User: The target is an ABC transporter ATP-binding protein from Corynebacterium.

Target sequence: MNFLLEMKNVSYRYRLKNETVVALKDFSFALSPGEMVALMGPSGSGKSTALLIAALLRPDYTGELLIGGKPVPSSERDKAVLRHSFFGCVFQHYAVIEDAPVWENVALPLEYAPRRLSRRQRRRRAVEELAKYGIEDLADRQVARLSGGQRQRVAIARATINDPQVIVADEPTAALDEVACDTIMRVFGAVRDHHRGIVIATHDPRVAQQCDRIVYLRSS

Starting binder: MKEERREEELERIMRRLRASLKYFGLDFSEETLEKYAKKMLNGKDNSVVFEELFFEAQKELRRRR

Predicted starting complex, target first:
Amino acid sequence: MNFLLEMKNVSYRYRLKNETVVALKDFSFALSPGEMVALMGPSGSGKSTALLIAALLRPDYTGELLIGGKPVPSSERDKAVLRHSFFGCVFQHYAVIEDAPVWENVALPLEYAPRRLSRRQRRRRAVEELAKYGIEDLADRQVARLSGGQRQRVAIARATINDPQVIVADEPTAALDEVACDTIMRVFGAVRDHHRGIVIATHDPRVAQQCDRIVYLRSS
Amino acid sequence: MKEERREEELERIMRRLRASLKYFGLDFSEETLEKYAKKMLNGKDNSVVFEELFFEAQKELRRRR
Repeated sequence: MNFLLEMKNVSYRYRLKNETVVALKDFSFALSPGEMVALMGPSGSGKSTALLIAALLRPDYTGELLIGGKPVPSSERDKAVLRHSFFGCVFQHYAVIEDAPVWENVALPLEYAPRRLSRRQRRRRAVEELAKYGIEDLADRQVARLSGGQRQRVAIARATINDPQVIVADEPTAALDEVACDTIMRVFGAVRDHHRGIVIATHDPRVAQQCDRIVYLRSS
Repeated sequence: MKEERREEELERIMRRLRASLKYFGLDFSEETLEKYAKKMLNGKDNSVVFEELFFEAQKELRRRR
């Protein structure tokens, strides 16, 4: 197996009012272990759509998707297992439970996973993950009291708690100033390793230039 | 009393479901979110209910956008 993720001639359309919008047309992409890849293109080019399809979050596309060299399973339960174990998501870094402790937010991907863990088991896993980012001391603090940089580390810890092979991130730095952006990109660099790949949708050339390669999407 | 605790628990479940859908890059009407949160409050298996909610969210996207 050479690719973690492969999209072959993937297309996606949706209906907007009385009109069909082509969100993605004949898109092909492959992610190797250890790669951090930027998906770049103008607004409306299908960057987010490609990420959602790749992570099994958007059905009804045409074309082919391979996950770890295998076709997408037909069973909804098997797809759910992949969504909760093979993939980690950074889609909205502020989409957290503000009045809940940090550890509960980090453990969110475990809460509804097909394989149930107890609350104690989820807390243990979350604290272990926070330690990798140097913020285990914040585990019991309410997320509302964190700085922006701390919230970003929480979002990445949340994406990595299931030890995914692929992380998908949609504009993960769009709300950040330059210094905070550079900091989070260094965290992504550290999260990438020889068996894990990262795909980042961005319109920012500075972010893209910090990735191993850039894939350009065309406007539909 | 018991109704107040059920309402508080329902709100807690809804906040968690909302956060989980957003983590997966999805959104949902508050009506549909409440429907599935009530299933959880009434003791149905959380992972099963969440996958039903997930499937419903995908269907709504097809119909609307």

Reply: Every structure and binding outcome here is predicted, and none is measured.

User: Does the first trial, R to A at position 16, L to K at 26 and F to I at 50, compromise binding?

Reply: Yes, predicted binding is far worse, with no reliable placement on the target. The replacements remove the binder's R16 salt bridges to target E104 and E111 and its F50 ring against target Y112. Either loss could matter.

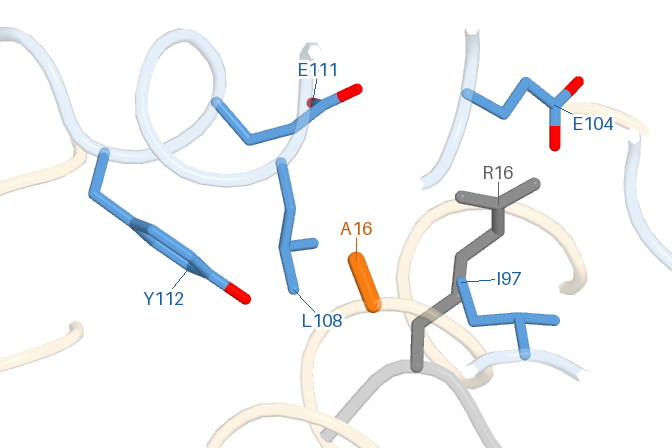
R to A at position 16, old side chain gray and new orange, with target residues including E104 and E111 in blue. Each close-up shows one of several predicted models, with close polar atoms joined by dashes; the text counts only contacts that most of the models share.

User: Are Y to F at position 23 and R to V at 64 likely to strengthen the starting design's binding?

Reply: No, they are predicted to weaken it. Binder F23 still touches target C89 and R158, but loses P109 and the hydrogen bond to the C89 backbone. The missing hydroxyl is a plausible cause, since binder R64 hardly reaches the target.

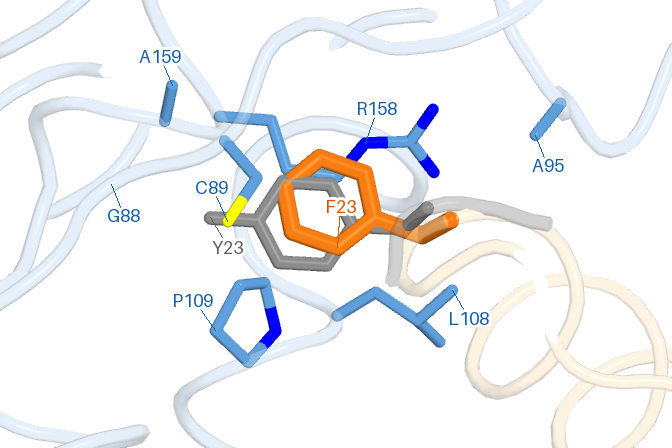
Y to F at position 23, with target C89, P109 and R158.

User: Should I expect K to V at position 22 and R to Q at 65 to boost binding?

Reply: No, expect little change. Binder V22 still meets target A95, while binder Q65 stays against target Y14 and adds a hydrogen bond to Y12 without evident benefit. The starting design stays.

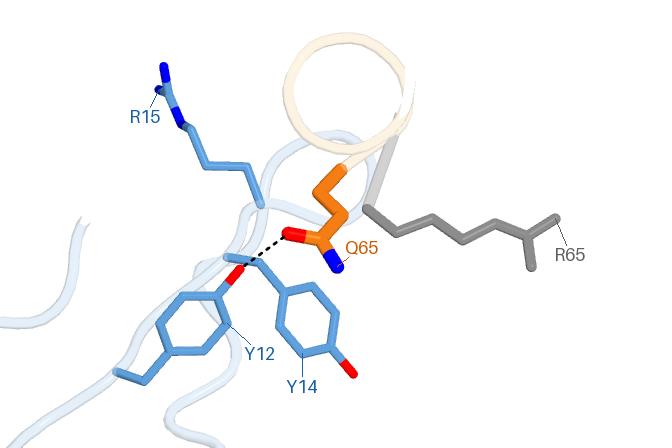
R to Q at position 65, with target Y12, Y14 and R15.

User: Is R to E at position 16 with S to D at 20 an upgrade or a downgrade?

Reply: A large predicted downgrade, leaving no dependable pose. Binder R16 pairs with target E104 and E111, and binder S20 rests on target Y112. Two new negative charges would probably be repelled by those glutamates.

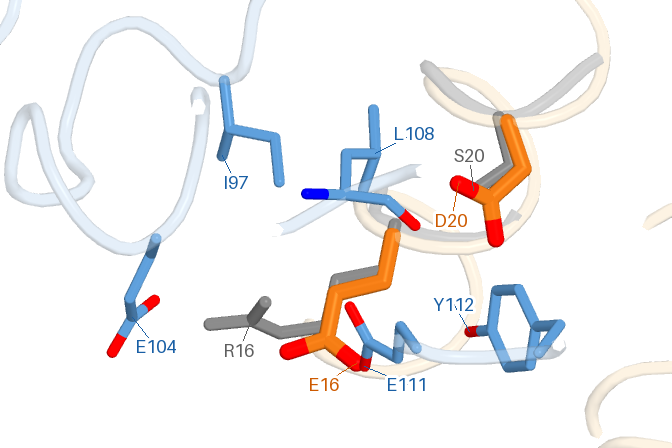
R to E at position 16 and S to D at 20, overlaid on the earlier pose, with target E104, E111 and Y112.

User: How does Y to L at position 23 with M to I at 40 rank against the best design so far?

Reply: Below it in predicted binding. Binder L23 keeps target R158 but loses P109 and C89, including the hydrogen bond. Binder I40 only grazes target Y112, where methionine packs, so both replacements may contribute.

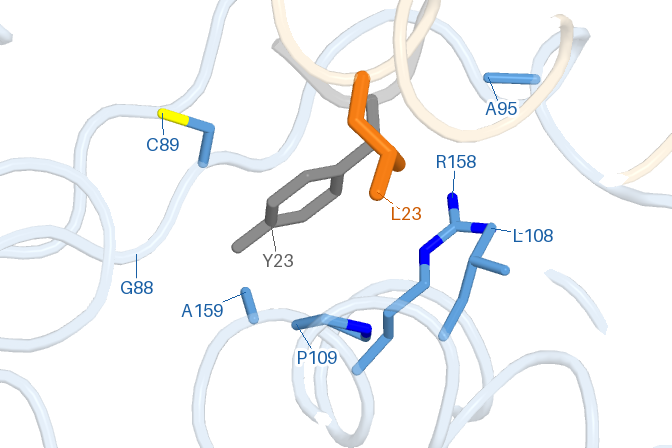
Y to L at position 23, with target C89, P109 and R158.

User: Do S to F at position 47, F to L at 55 and R to Q at 65 compromise binding?

Reply: No, predicted binding improves, and all three carry forward. In the binder's third helix, S47 scarcely reaches the target, whereas F47 lies against its R77, A80, H84, Y112, A113 and P114. Binder L55 gains target E76, and binder Q65 keeps target Y14. Burying the new ring plausibly helps, though its effect isn't isolated.

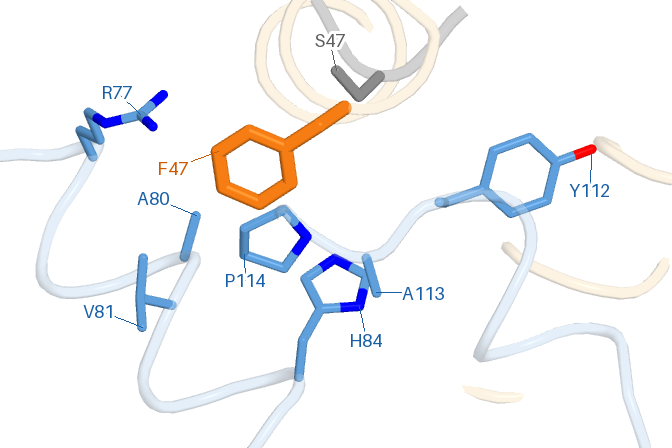
S to F at position 47, with target R77, A80, H84, Y112 and P114.

User: Are N to H at position 46, E to P at 51 and Q to E at 58 likely to strengthen binding?

Reply: No, predicted binding is far weaker, and the pose is uncertain. Beforehand, binder N46 and Q58 hydrogen-bond to the target backbone at E111 and L57 respectively, and binder E51 touches target A80. Those bonds may be disrupted, and proline may distort the third helix.

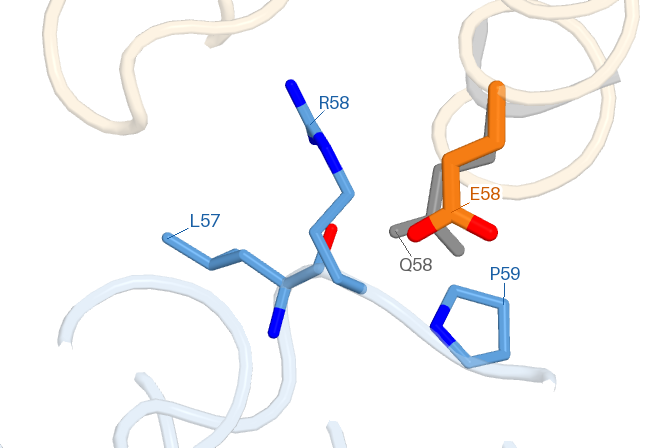
Q to E at position 58, with target L57, R58 and P59.

User: Should I expect a boost from R to H at position 15 and Q to W at 58?

Reply: No, expect a steep decline. Binder H15 trades a salt bridge with target D99 for a hydrogen bond and adds contact with I97. Binder W58 still touches target P59 but loses the backbone hydrogen bond to L57. Packing may not make up for the lost polar interactions.

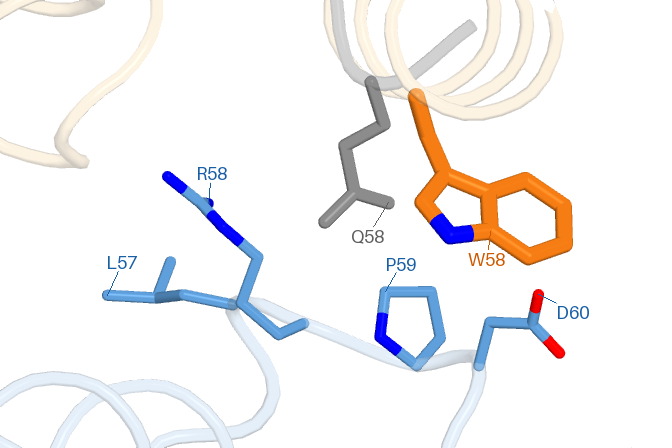
Q to W at position 58, with target L57 and P59.

User: Is D to Y at position 45, with E to Y at 51 and L to F at 61, an upgrade or a downgrade?

Reply: A large predicted downgrade, although binder Y45 and Y51 gain hydrogen bonds to the target backbone at P114 and E76 respectively. Binder F61 loses leucine's contact with target R58, and binder F24, F47 and F50 all lose target H84. The bulky rings may unsettle existing packing.

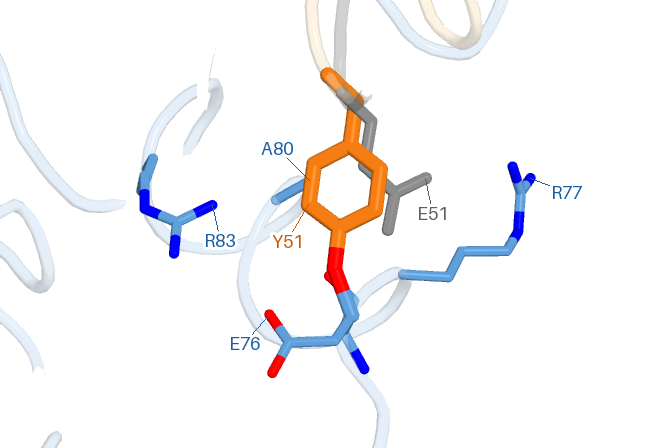
E to Y at position 51, with target E76, R77, A80 and R83.

User: Where does G to Q at position 25 rank against the best design so far?

Reply: Above it in predicted binding, so it is kept. This binder loop residue retains its backbone hydrogen bond to target R58, and its new side chain reaches target L52 and F91. As the only replacement, it earns the credit, probably by covering surface that glycine cannot.

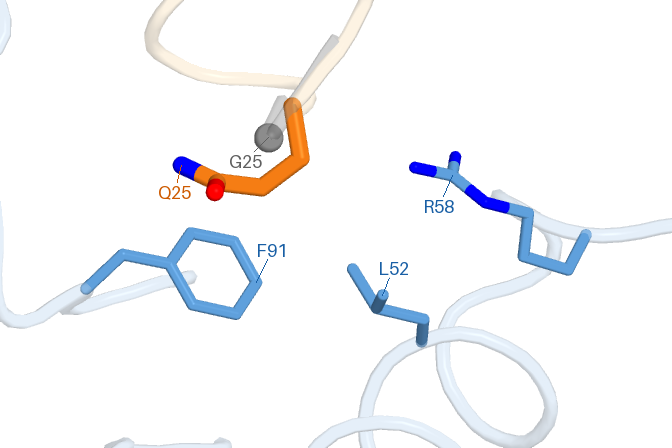
G to Q at position 25, with target L52, R58 and F91.

User: Do R to K at position 16 and F to Y at 24 compromise binding?

Reply: No, they are a predicted improvement, and both are kept. Binder K16 preserves the salt bridges to target E104 and E111, but loses I97 and sits near the target's positive R119 and R122. Binder Y24 meets target L57 as phenylalanine does. These contacts don't explain the gain.

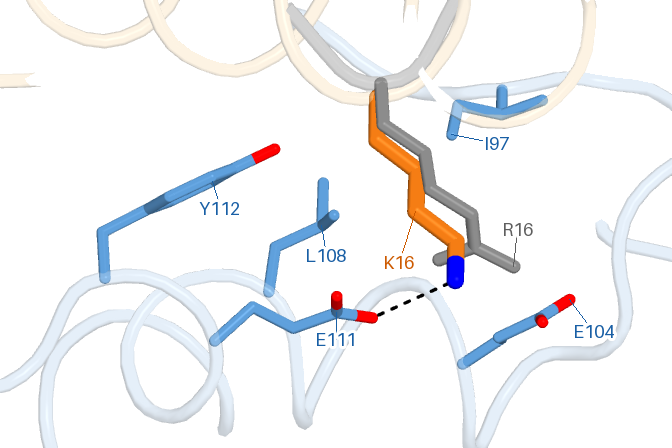
R to K at position 16, with target I97, E104, L108 and E111.

User: Is R to K at position 15 likely to strengthen binding?

Reply: No, it is predicted to be neutral and isn't kept. Binder K15 maintains the salt bridge to target D99 and adds contact with I97, suggesting that either positive side chain serves.

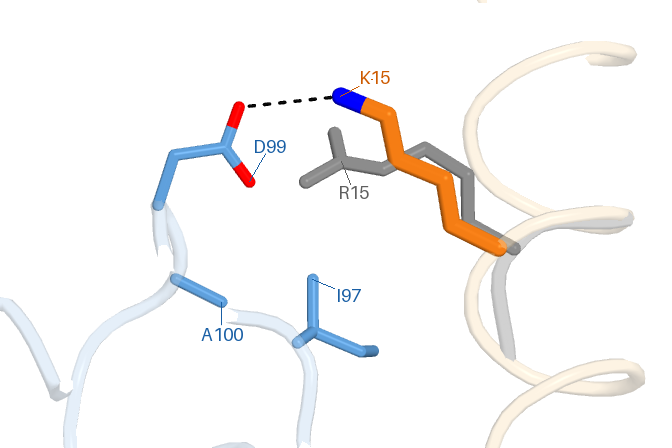
R to K at position 15, with target I97 and D99.

User: Should I expect K to L at position 22 to boost binding?

Reply: No, expect about the same, so lysine stays. Lysine, valine and leucine at this first-helix position all touch target A95, which suggests the contact needs no charge.

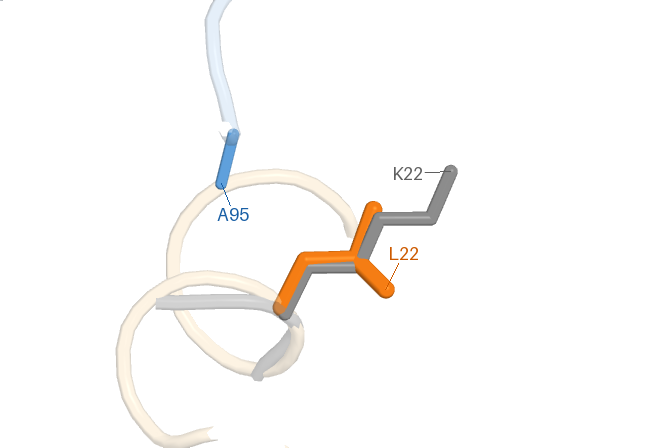
K to L at position 22, with target A95.

User: Is S to H at position 20 with F to M at 28 an upgrade or a downgrade?

Reply: A predicted upgrade, and both carry forward. Binder S20 touches only target Y112, while histidine's ring also reaches L108 and P109. Binder Y24 gains target C89, though binder Q25 loses its hydrogen bond to target R58. Fuller packing is a likely reason. Binder position 28 makes no stable target contact either way, but could act indirectly.

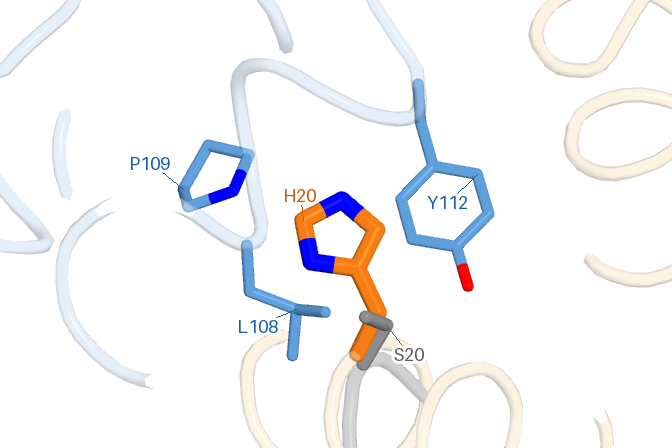
S to H at position 20, with target L108, P109 and Y112.

User: How should I rank I to E at position 13 with V to D at 48 against the best design so far?

Reply: Level with it in predicted binding, so neither is kept. Binder D48 forms a salt bridge with target R77, where valine has no lasting contact. Binder I13 only brushes target Y112, and glutamate there sits near the target's negative E111. Attraction and repulsion may cancel.

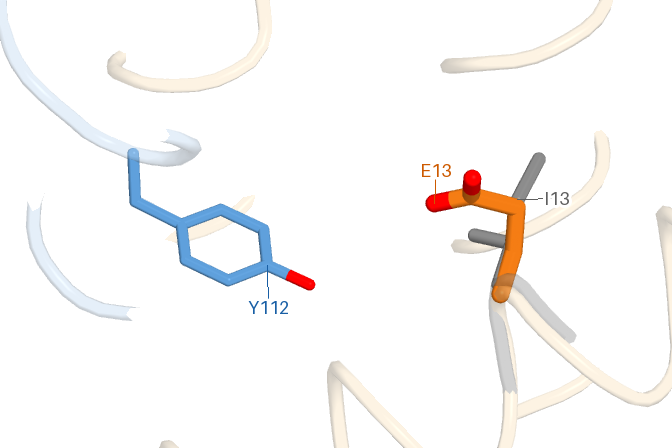
I to E at position 13, with target Y112.

User: Which design is best overall?

Reply: The one from the trial at positions 20 and 28. It carries K16, H20, Y24, Q25, M28, F47, L55 and Q65, and is predicted to bind far better than the start, with a confidently modelled interface.

Final binder: MKEERREEELERIMRKLRAHLKYYQLDMSEETLEKYAKKMLNGKDNFVVFEELFLEAQKELRRRQ

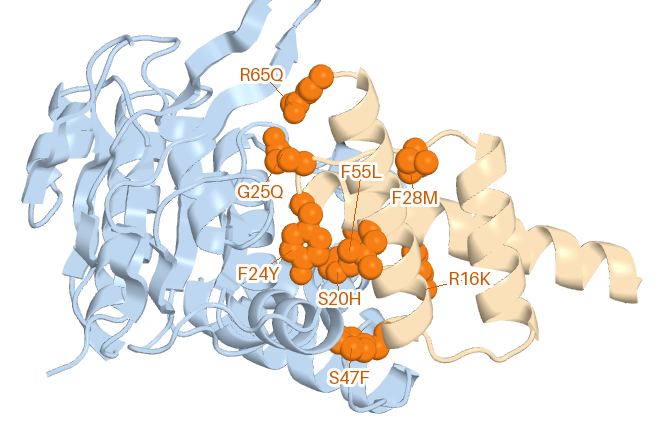
The final complex, target pale blue and binder pale orange, with side chains that differ from the start as orange spheres.

User: What does this target want from a binder?

Reply: The predictions favor filling space beside nonpolar target surface: binder Q25 against target L52 and F91, binder H20 against target L108, P109 and Y112, and binder F47 between target A80 and Y112. They also favor a positive binder residue at 16 facing target E111, plus binder Y23 and Q58, whose polar tips bond to the target backbone at C89 and L57. Of these, only Q25 is tested alone. Binder position 22 tolerates valine or leucine, and 15 accepts arginine or lysine.

Judging from combined replacements, the predictions disfavor acids at binder positions 16 and 20, removing the hydroxyl at 23, replacing glutamine at 58, proline within the third helix, and aromatic rings together at 45, 51 and 61.